A protein surface that mixes arginines with acidic residues and exposed leucines poses an awkward chemical problem: a binder must cover the nonpolar patches while placing each charge near a partner and away from its like. The site considered here, on a DNA-binding helix-turn-helix (HTH) domain-containing protein from Acidobacteriota, was such a surface, and the binder was an antibody Fv.

Target sequence: MKEQSLNGRMGALVDELVHRGLTLEQARREFERQFIVASLRSNDGNVGRSAKSLGIHRNTLRNKVANLGIETEDYAARRQRGVGQRRSRRASSASEA

Starting design: VH: QVQLQESGPGLVKPSETLSLTCTVSGFSVSSYFLHWVRQAPGKGLEWLGVIEPNGNTYYNTPFTSRLTISVDTSKNQFSLKLSSVTAADTAVYYCARGGSSGFEHWGQGTLVTVSS VL: EIVLTQSPDFQSVTPKEKVTITCRASQSLLSGLHWYQQKPDQSPKLLIKHGSELLSGIPSRFSGSGSGTDFTLTINSLEAEDAATYYCQQTQQYPHTFGQGTKLEIK

In silico complex, binder last:
């Protein structure tokens, strides 16, 4: 049996969300949150690079991150303030400027 | 580092207004979702309300007529006012920062007793 | 309003035992279910976000599972310092709500 297309898998997911009684706004917010998180994860928490890859302005992403309650520090690479090492945060900070 | 600290009177008379301030450091009050949560002695946690970065407020249903949450960006503080208090409003009051990912940062809490 | 019902309300447990606490939501949740630990005279401490994501610094004996309306917090080998009250929370919609709490005591 062949794997479903992306569109087919999206449709199946949407059908399940509707059957579980999720509102359109709840589904929209969760999809947006996960899309932004995936971009932050790919960009080591760098808001500027993430905004570019999402196709939106950096200030727009910053507002969305705040409104969705996303902690961008959670997606920094090996940098774990208060638990780990800080040695390479310079690269991330420079790219944000 | 992110810190929150509640302050205000520990004793309030019935029918008066309970007023608390949360002073924060390590972030701007205008940029985050900020909450008040309370806990009556021996009871569970009760979410009171939130102020959002856009200035919108949302209050838990029992408090919609009595609760006001506001920010003072110049002092980096946000506050709670609860009017017409009774003994049922006796609780530890917490301020917290958080959103869709839960509340990771809490103040230490302050006990407010409503008594004559 | 989304009501969260925890079970049990209270549990007395022996150290090293596995502890399971459940949280049932009155409506389906996607990712907005979180777990807190609260010790006497302390603020709640976020342990697990989004059902199963363990916060940094939380011991690995804690885990979360579940989806939809049924969620579980598990402590695989209870330690004495785990005696506390545990709360689930939903942040999917306003008003945000907490479960009524589950108190764990050491036998």
């Amino acid at each position: 049996m062949k794997e479903q297309s992306l569109n087919g898998r999206m449709g199946a997911l949407v059908d399940e969300l509707v059957h579980r009684g999720l509102t359109l706004e709840q589904a929209r917010r969760e999809f947006e949150r996960q899309f932004i998180v995936a971009s932050l994860r790919s960009n080591d928490g760098n808001v500027g690079r993430s905004a570019k890859s999402l196709g939106i302005h950096r200030n727009t992403l910053r507002n969305k991150v705040a409104n969705l309650g996303i902690e961008t520090e959670d997606y920094a690479a090996r940098r774990q303030r208060g638990v780990g090492q800080r040695r390479s945060r310079r690269a991330s900070s420079a790219s944000e400027a | 580092q992110v810190q929150l600290q509640e302050s205000g009177p520990g004793l309030v008379k019935p029918s008066e207004t309970l007023s608390l301030t949360c002073t924060v450091s390590g972030f701007s009050v205008s940029s985050y979702f900020l909450h008040w949560v309370r806990q009556a002695p021996g009871k569970g946690l009760e979410w009171l309300g939130v102020i959002e970065p856009n200035g919108n407020t949302y209050y838990n249903t029992p408090f919609t007529s009595r609760l006001t949450i506001s920010v003072d960006t110049s002092k980096n503080q946000f506050s709670l006012k609860l009017s017409s208090v009774t003994a049922a409003d006796t609780a530890v009051y917490y301020c917290a920062r958080g959103g869709s990912s839960g509340f990771e940062h809490w103040g230490q809490g302050t006990l407010v007793t409503v008594s004559s | 309003e989304i009501v969260l019902t925890q079970s049990p309300d209270f549990q007395s447990v022996t150290p090293k035992e596995k502890v399971t606490i459940t949280c049932r939501a009155s409506q389906s949740l996607l990712s907005g279910l979180h777990w807190y630990q609260q010790k006497p005279d302390q603020s709640p401490k976020l342990l697990i976000k989004h059902g199963s994501e363990l916060l940094s610094g939380i011991p690995s004996r804690f885990s979360g599972s579940g989806s939809g309306t049924d969620f579980t917090l598990t402590i695989n080998s209870l330690e004495a310092e785990d005696a506390a009250t545990y709360y689930c929370q939903q942040t999917q919609q306003y008003p945000h709500t907490f479960g009524q709490g589950t108190k764990l005591e050491i036998k």

All structures and binding outcomes described here were predicted by computation, not measured. Residues are numbered sequentially along each chain, not by an antibody convention.

At the start, the heavy chain faced the target from A66 to D74, while the light chain lay across R20, L22, Q26, E30 and R33 and also reached D74. Each mutant was made from, and compared with, the best design so far, called the incumbent.

## Mutant 1

The first swaps were heavy-chain F33N/N56K and light-chain L33R. Of the original residues, only F33 had a steady contact, resting on target A66 and N67. Predicted affinity was lower, and the starting design was retained. No reliable binding pose emerged, so the new contacts were unknown. Losing the aromatic ring may have mattered, as may placing a charge at a normally buried light-chain position.

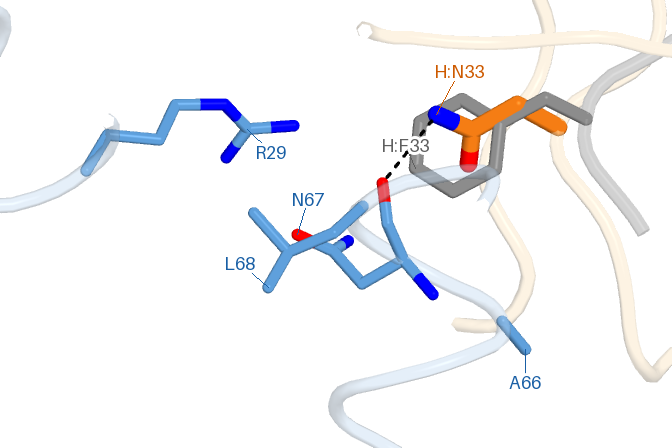
Heavy-chain F33N near target A66 and N67, with the old side chain gray, the new one orange and target residues blue. Throughout, dashed lines are the polar contacts of just the one model drawn; a bond that most other predictions lack is treated as absent in the text.

## Mutant 2

Heavy-chain S100M replaced a CDR-H3 serine that hydrogen-bonded to the backbone of target L68. The prediction was essentially level, and the swap was not kept. Methionine lay against target R29, R33 and L68, while light-chain E53 gained a salt bridge to target R41. These contacts plausibly just offset the lost hydrogen bonds.

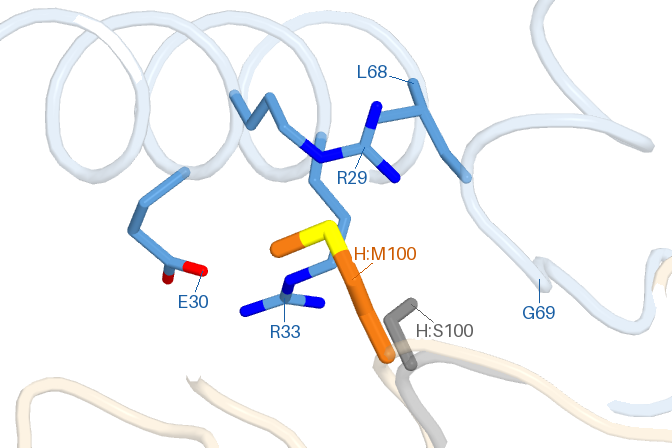
Heavy-chain S100M with target R29, R33 and L68.

## Mutant 3

In CDR-L1, light-chain S28W enlarged a residue that rested on target R20. This mutant came out ahead in the prediction and became the incumbent. The pose shifted, and tryptophan covered target L22 as well as R20. Its broad ring probably buried nonpolar surface that serine was too small to reach.

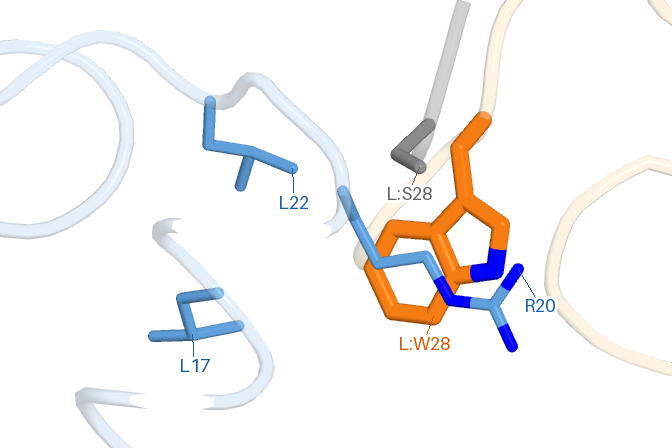
Light-chain S28W with target L17, R20 and L22.

## Mutant 4

Light-chain K49R altered a framework lysine that formed a salt bridge with target D74. Predicted affinity hardly moved, so lysine stayed. In a shifted pose, arginine found no lasting partner, which suggested that this bridge contributed little or that the rearrangement compensated for its loss.

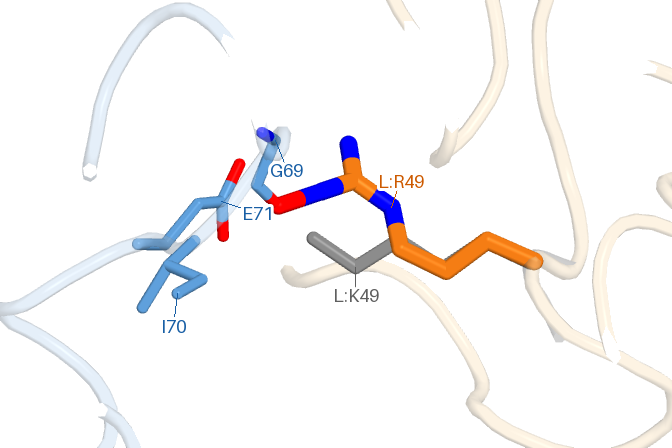
Light-chain K49R with target G69, I70 and E71, the old binder superimposed on the new pose.

## Mutant 5

Heavy-chain Y32R/Y58R replaced tyrosines in CDR-H1 and CDR-H2, neither in steady contact with the target. Predicted affinity was higher, and both swaps were carried forward. R32 only grazed target A66 and R58 remained without a partner, but the pose moved and light-chain W28 reached target L17. The arginines' own contacts did not explain the gain, which may have come through repositioning.

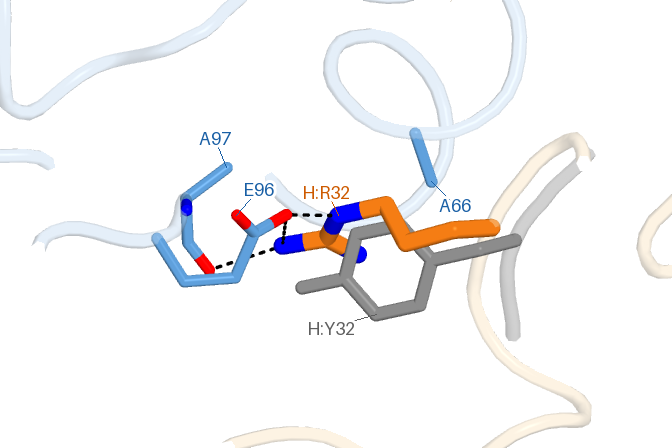
Heavy-chain Y32R with target A66, E96 and A97.

## Mutant 6

Heavy-chain P53I/S100T/E104R changed a proline that brushed target N67, the serine bonded to the backbone of target L68, and a glutamate close to target E71 and D74. The triple mutant came out ahead in the prediction and took over as incumbent.

I53 settled on target A66, T100 hydrogen-bonded to the L68 backbone, and R104 lay along target E71 while forming a salt bridge with D74. Light-chain W28 lost its contact with target L17. Turning repulsion into attraction beside two acidic residues was the likeliest benefit, although none of the three swaps was tested alone.

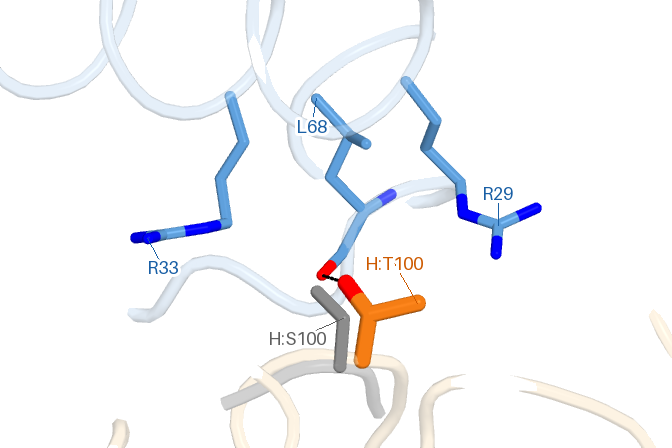
Heavy-chain S100T with target R29, R33 and L68.

## Mutant 7

Heavy-chain R32K was paired with light-chain H50P. R32 by now rested on target A66, while H50, in CDR-L2, lay against target R33 and hydrogen-bonded to it. The pair fell behind in the prediction and was dropped. Lysine made no steady contact, and proline still touched R33 but without the hydrogen bond. Either loss could have been responsible, and proline may also have strained the loop.

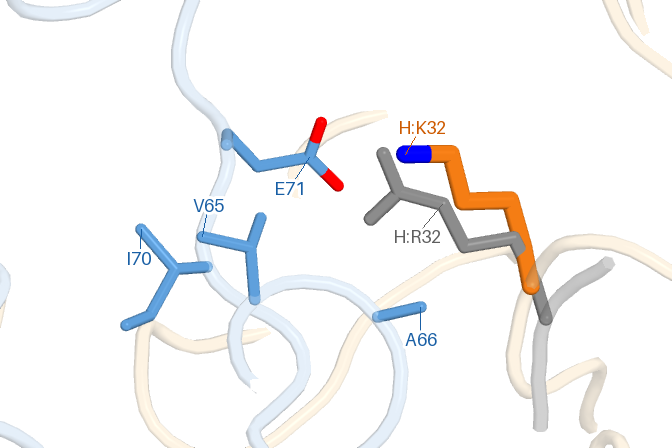
Heavy-chain R32K with target V65, A66, I70 and E71.

## Mutant 8

Heavy-chain G26D/H105K involved a CDR-H1 glycine with no steady contact and a CDR-H3 histidine that skimmed target E71 and E73. With predicted affinity about the same, the incumbent stood. Aspartate found no partner, and lysine remained as marginal as histidine, apparently too loosely placed to pair with either glutamate.

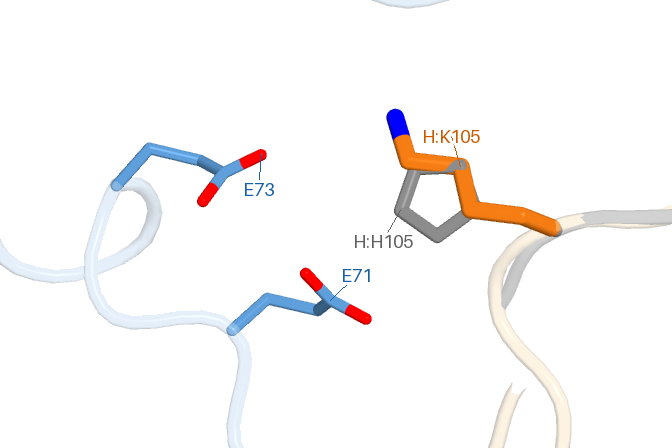
Heavy-chain H105K with target E71 and E73, the old binder superimposed on the new pose.

## Mutant 9

Next came heavy-chain F33L/R97Q/S101R. F33 sat on target A66 and N67, R97 formed a salt bridge with target E71, and S101 lightly touched target R33, L68, G69 and I70. Predicted affinity was far lower, and the mutant was discarded.

In the altered pose, leucine scarcely reached A66 and N67, and glutamine lost E71. R101 met target I70 and hydrogen-bonded to Y75, but brought its charge near target R33. New bonds from heavy-chain R104 to target E71 and from light-chain S31 to target R33 did not compensate. Poorer packing, the lost bridge and repulsion may all have contributed.

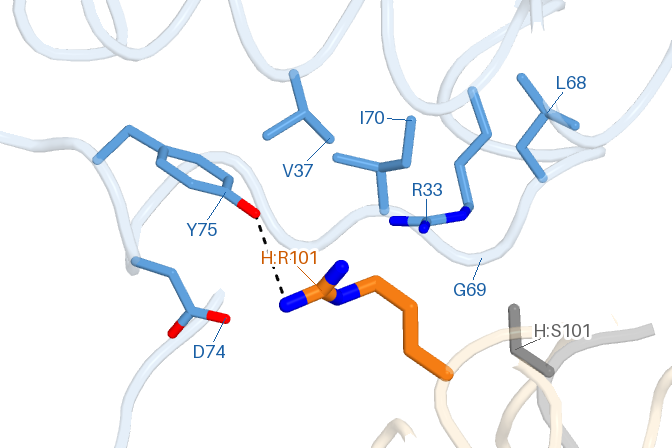
Heavy-chain S101R with target R33, I70 and Y75.

## Mutant 10

Light-chain S31T/E53Y changed a serine hydrogen-bonded to target E30 and a CDR-L2 glutamate that then lacked a steady partner. The mutant tied with the incumbent in the prediction and was not adopted. Threonine kept the E30 bond, while tyrosine lay against target R41 and Y75 and bonded to the D74 backbone. Other contacts came and went, including a lost backbone bond between heavy-chain T100 and target L68, so gains and losses may have cancelled.

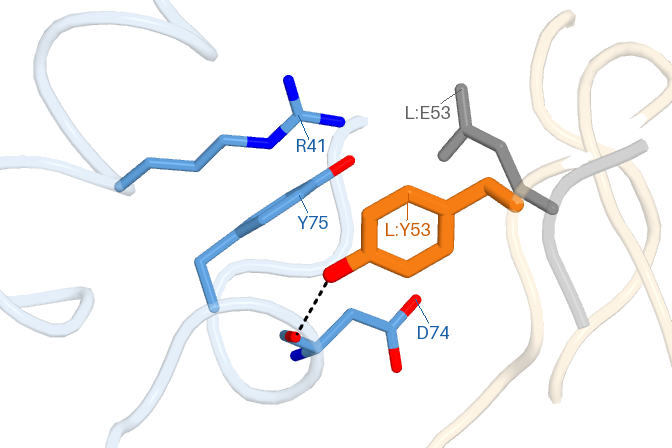
Light-chain E53Y with target R41, D74 and Y75.

## Mutant 11

Heavy-chain R104A and light-chain W28S shortened the arginine engaging target E71 and D74 and the tryptophan covering target R20 and L22. The result was lower predicted affinity, so both large residues stayed. Alanine lost the acidic pair and serine only brushed its patch, though light-chain S31 regained a bond to target R33. This agreed with the earlier evidence for tryptophan but left the share of R104 unresolved.

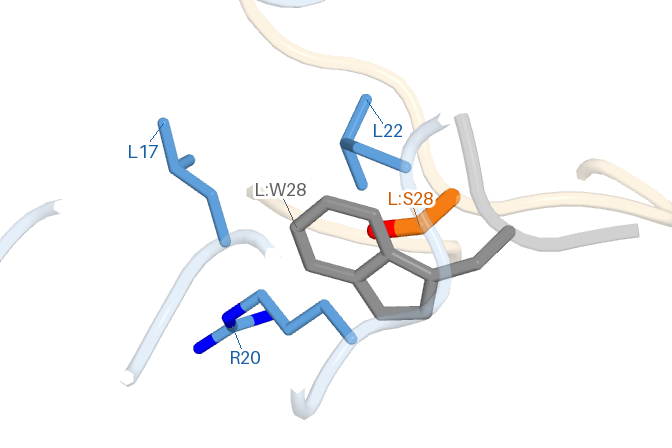
Light-chain W28S with target L17, R20 and L22.

## Mutant 12

Heavy-chain S101A removed a hydroxyl from a residue in glancing contact with target R33 and L68 to I70. The prediction showed no real change, and serine was kept. Alanine still grazed L68 and G69, while target R33 exchanged its hydrogen bond to light-chain H50 for one to light-chain S31. The hydroxyl therefore seemed dispensable.

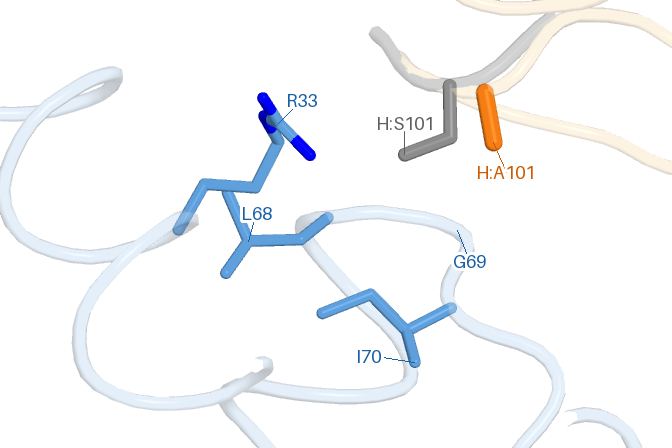
Heavy-chain S101A with target R33, L68, G69 and I70.

## Mutant 13

Heavy-chain S31F put an aromatic ring at a CDR-H1 position that just reached target A66. Predicted affinity was about unchanged, and the swap was set aside. Phenylalanine engaged A66 no more closely than serine had, presumably because this peripheral position offered little surface to bury.

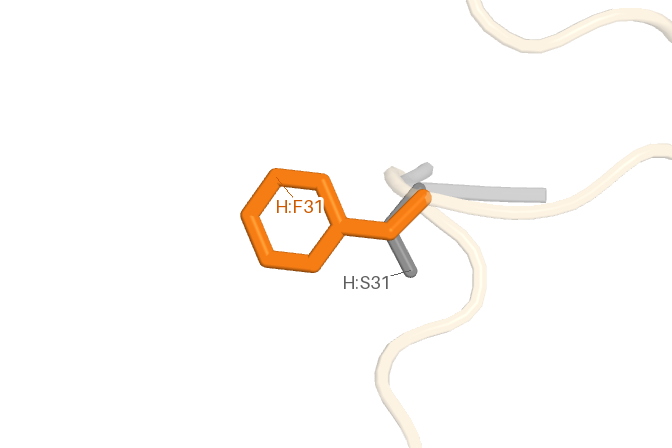
Heavy-chain S31F, with no target residue near enough to be drawn.

## Mutant 14

Light-chain W28S/Q92E replaced the tryptophan over target R20 and L22 and a CDR-L3 glutamine lying on target Q26. It came out behind in the prediction, leaving the incumbent in place. E92 hydrogen-bonded to Q26 and made a backbone hydrogen bond with target R29, but S28 merely skimmed the surface. The added polar contacts probably could not replace the tryptophan's coverage.

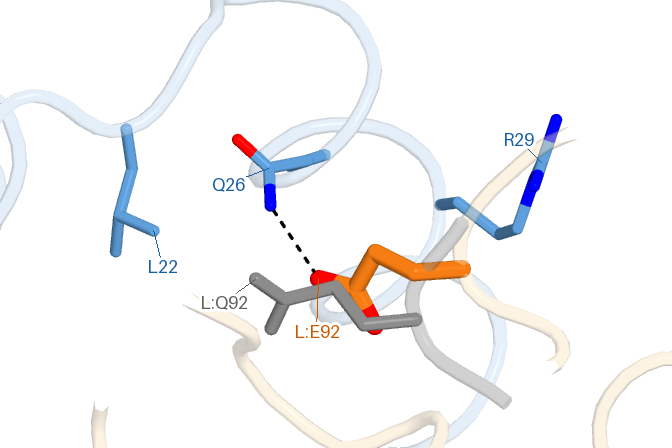
Light-chain Q92E with target L22, Q26 and R29.

## Mutant 15

Heavy-chain R32G and light-chain S31R altered residues that, respectively, rested on target A66 and hydrogen-bonded to target E30. Predicted affinity was lower, and neither swap was kept. The pose shifted, glycine lost A66, and R31 lay on E30 without the hydrogen bond, close to target R33. Lost contact and like-charge repulsion were both plausible causes, despite a new bond from heavy-chain S101 to the target G69 backbone.

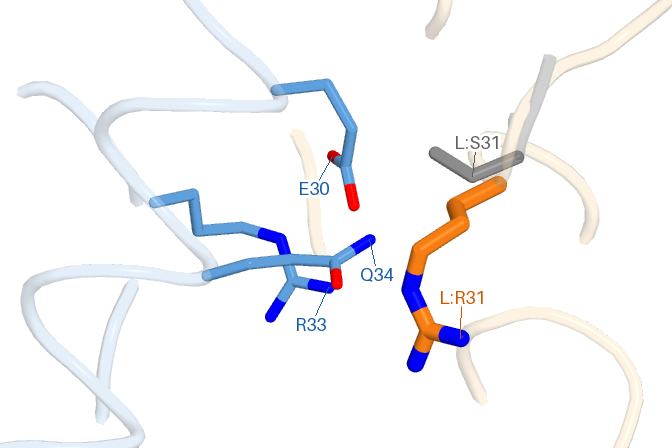
Light-chain S31R with target E30, R33 and Q34.

## Mutant 16

Heavy-chain G99S/T100D changed adjacent CDR-H3 residues: a glycine brushing target L68 and G69, and the threonine bonded to the L68 backbone. The mutant came out ahead in the prediction and became the incumbent. S99 hydrogen-bonded to the G69 backbone, D100 traded the L68 bonds for a salt bridge with target R29, and light-chain W28 regained target L17. The pair may have succeeded by adding a charge interaction while preserving a hold on the target backbone.

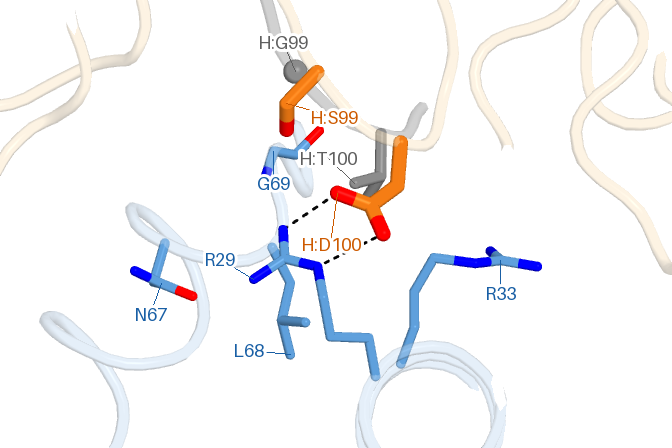
Heavy-chain G99S/T100D with target R29, R33, L68 and G69.

## The resulting design

Mutant 16 was the best design overall, with far higher predicted affinity than the start. It carried heavy-chain Y32R/P53I/Y58R/G99S/S100D/E104R and light-chain S28W, and its interface was modelled with confidence.

Final design: VH: QVQLQESGPGLVKPSETLSLTCTVSGFSVSSRFLHWVRQAPGKGLEWLGVIEINGNTRYNTPFTSRLTISVDTSKNQFSLKLSSVTAADTAVYYCARGSDSGFRHWGQGTLVTVSS VL: EIVLTQSPDFQSVTPKEKVTITCRASQWLLSGLHWYQQKPDQSPKLLIKHGSELLSGIPSRFSGSGSGTDFTLTINSLEAEDAATYYCQQTQQYPHTFGQGTKLEIK

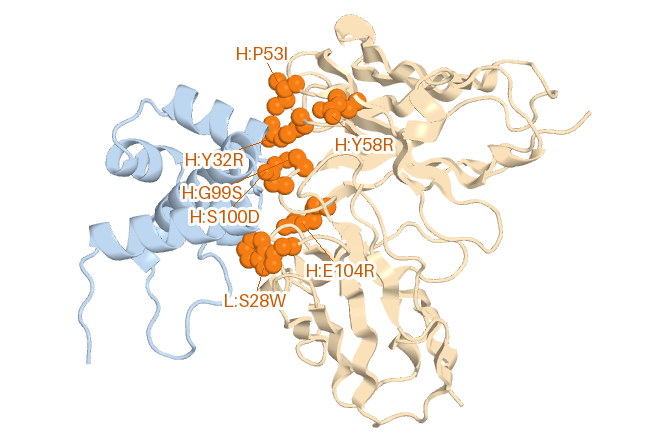
The whole final complex, with the target pale blue, the binder pale orange and side chains that differ from the start as orange spheres.

The predictions favored a large aromatic residue at light-chain position 28, which joined light-chain L30 in covering target L17 and L22 and also lay on R20. This was the only gain traced to a single swap. Beside it, they favored compact hydrogen-bonding residues, with light-chain S31 facing target E30 and light-chain H50 facing target R33.

In CDR-H3, the favored designs matched charges locally: heavy-chain R97 with target E71, heavy-chain R104 with target D74, and heavy-chain D100 with target R29. A small polar residue at heavy-chain 99 held the target backbone, and either serine or alanine suited heavy-chain 101. Bulky heavy-chain R32, F33 and I53 covered target A66 and N67. Light-chain K49 and E53 ended in salt bridges with target D74 and R41, although each had earlier been replaced without predicted cost.

The changes to avoid, with the caveat that each was tested alongside others, were shrinking light-chain W28 or heavy-chain R32 and F33, removing the charge of heavy-chain R97 or R104, placing proline at light-chain 50, and bringing arginine near target R33 from heavy-chain 101 or light-chain 31. Extra bulk or charge at the rim generally left the prediction level, whereas the favored designs covered the leucine patch and gave their CDR-H3 charges opposite partners.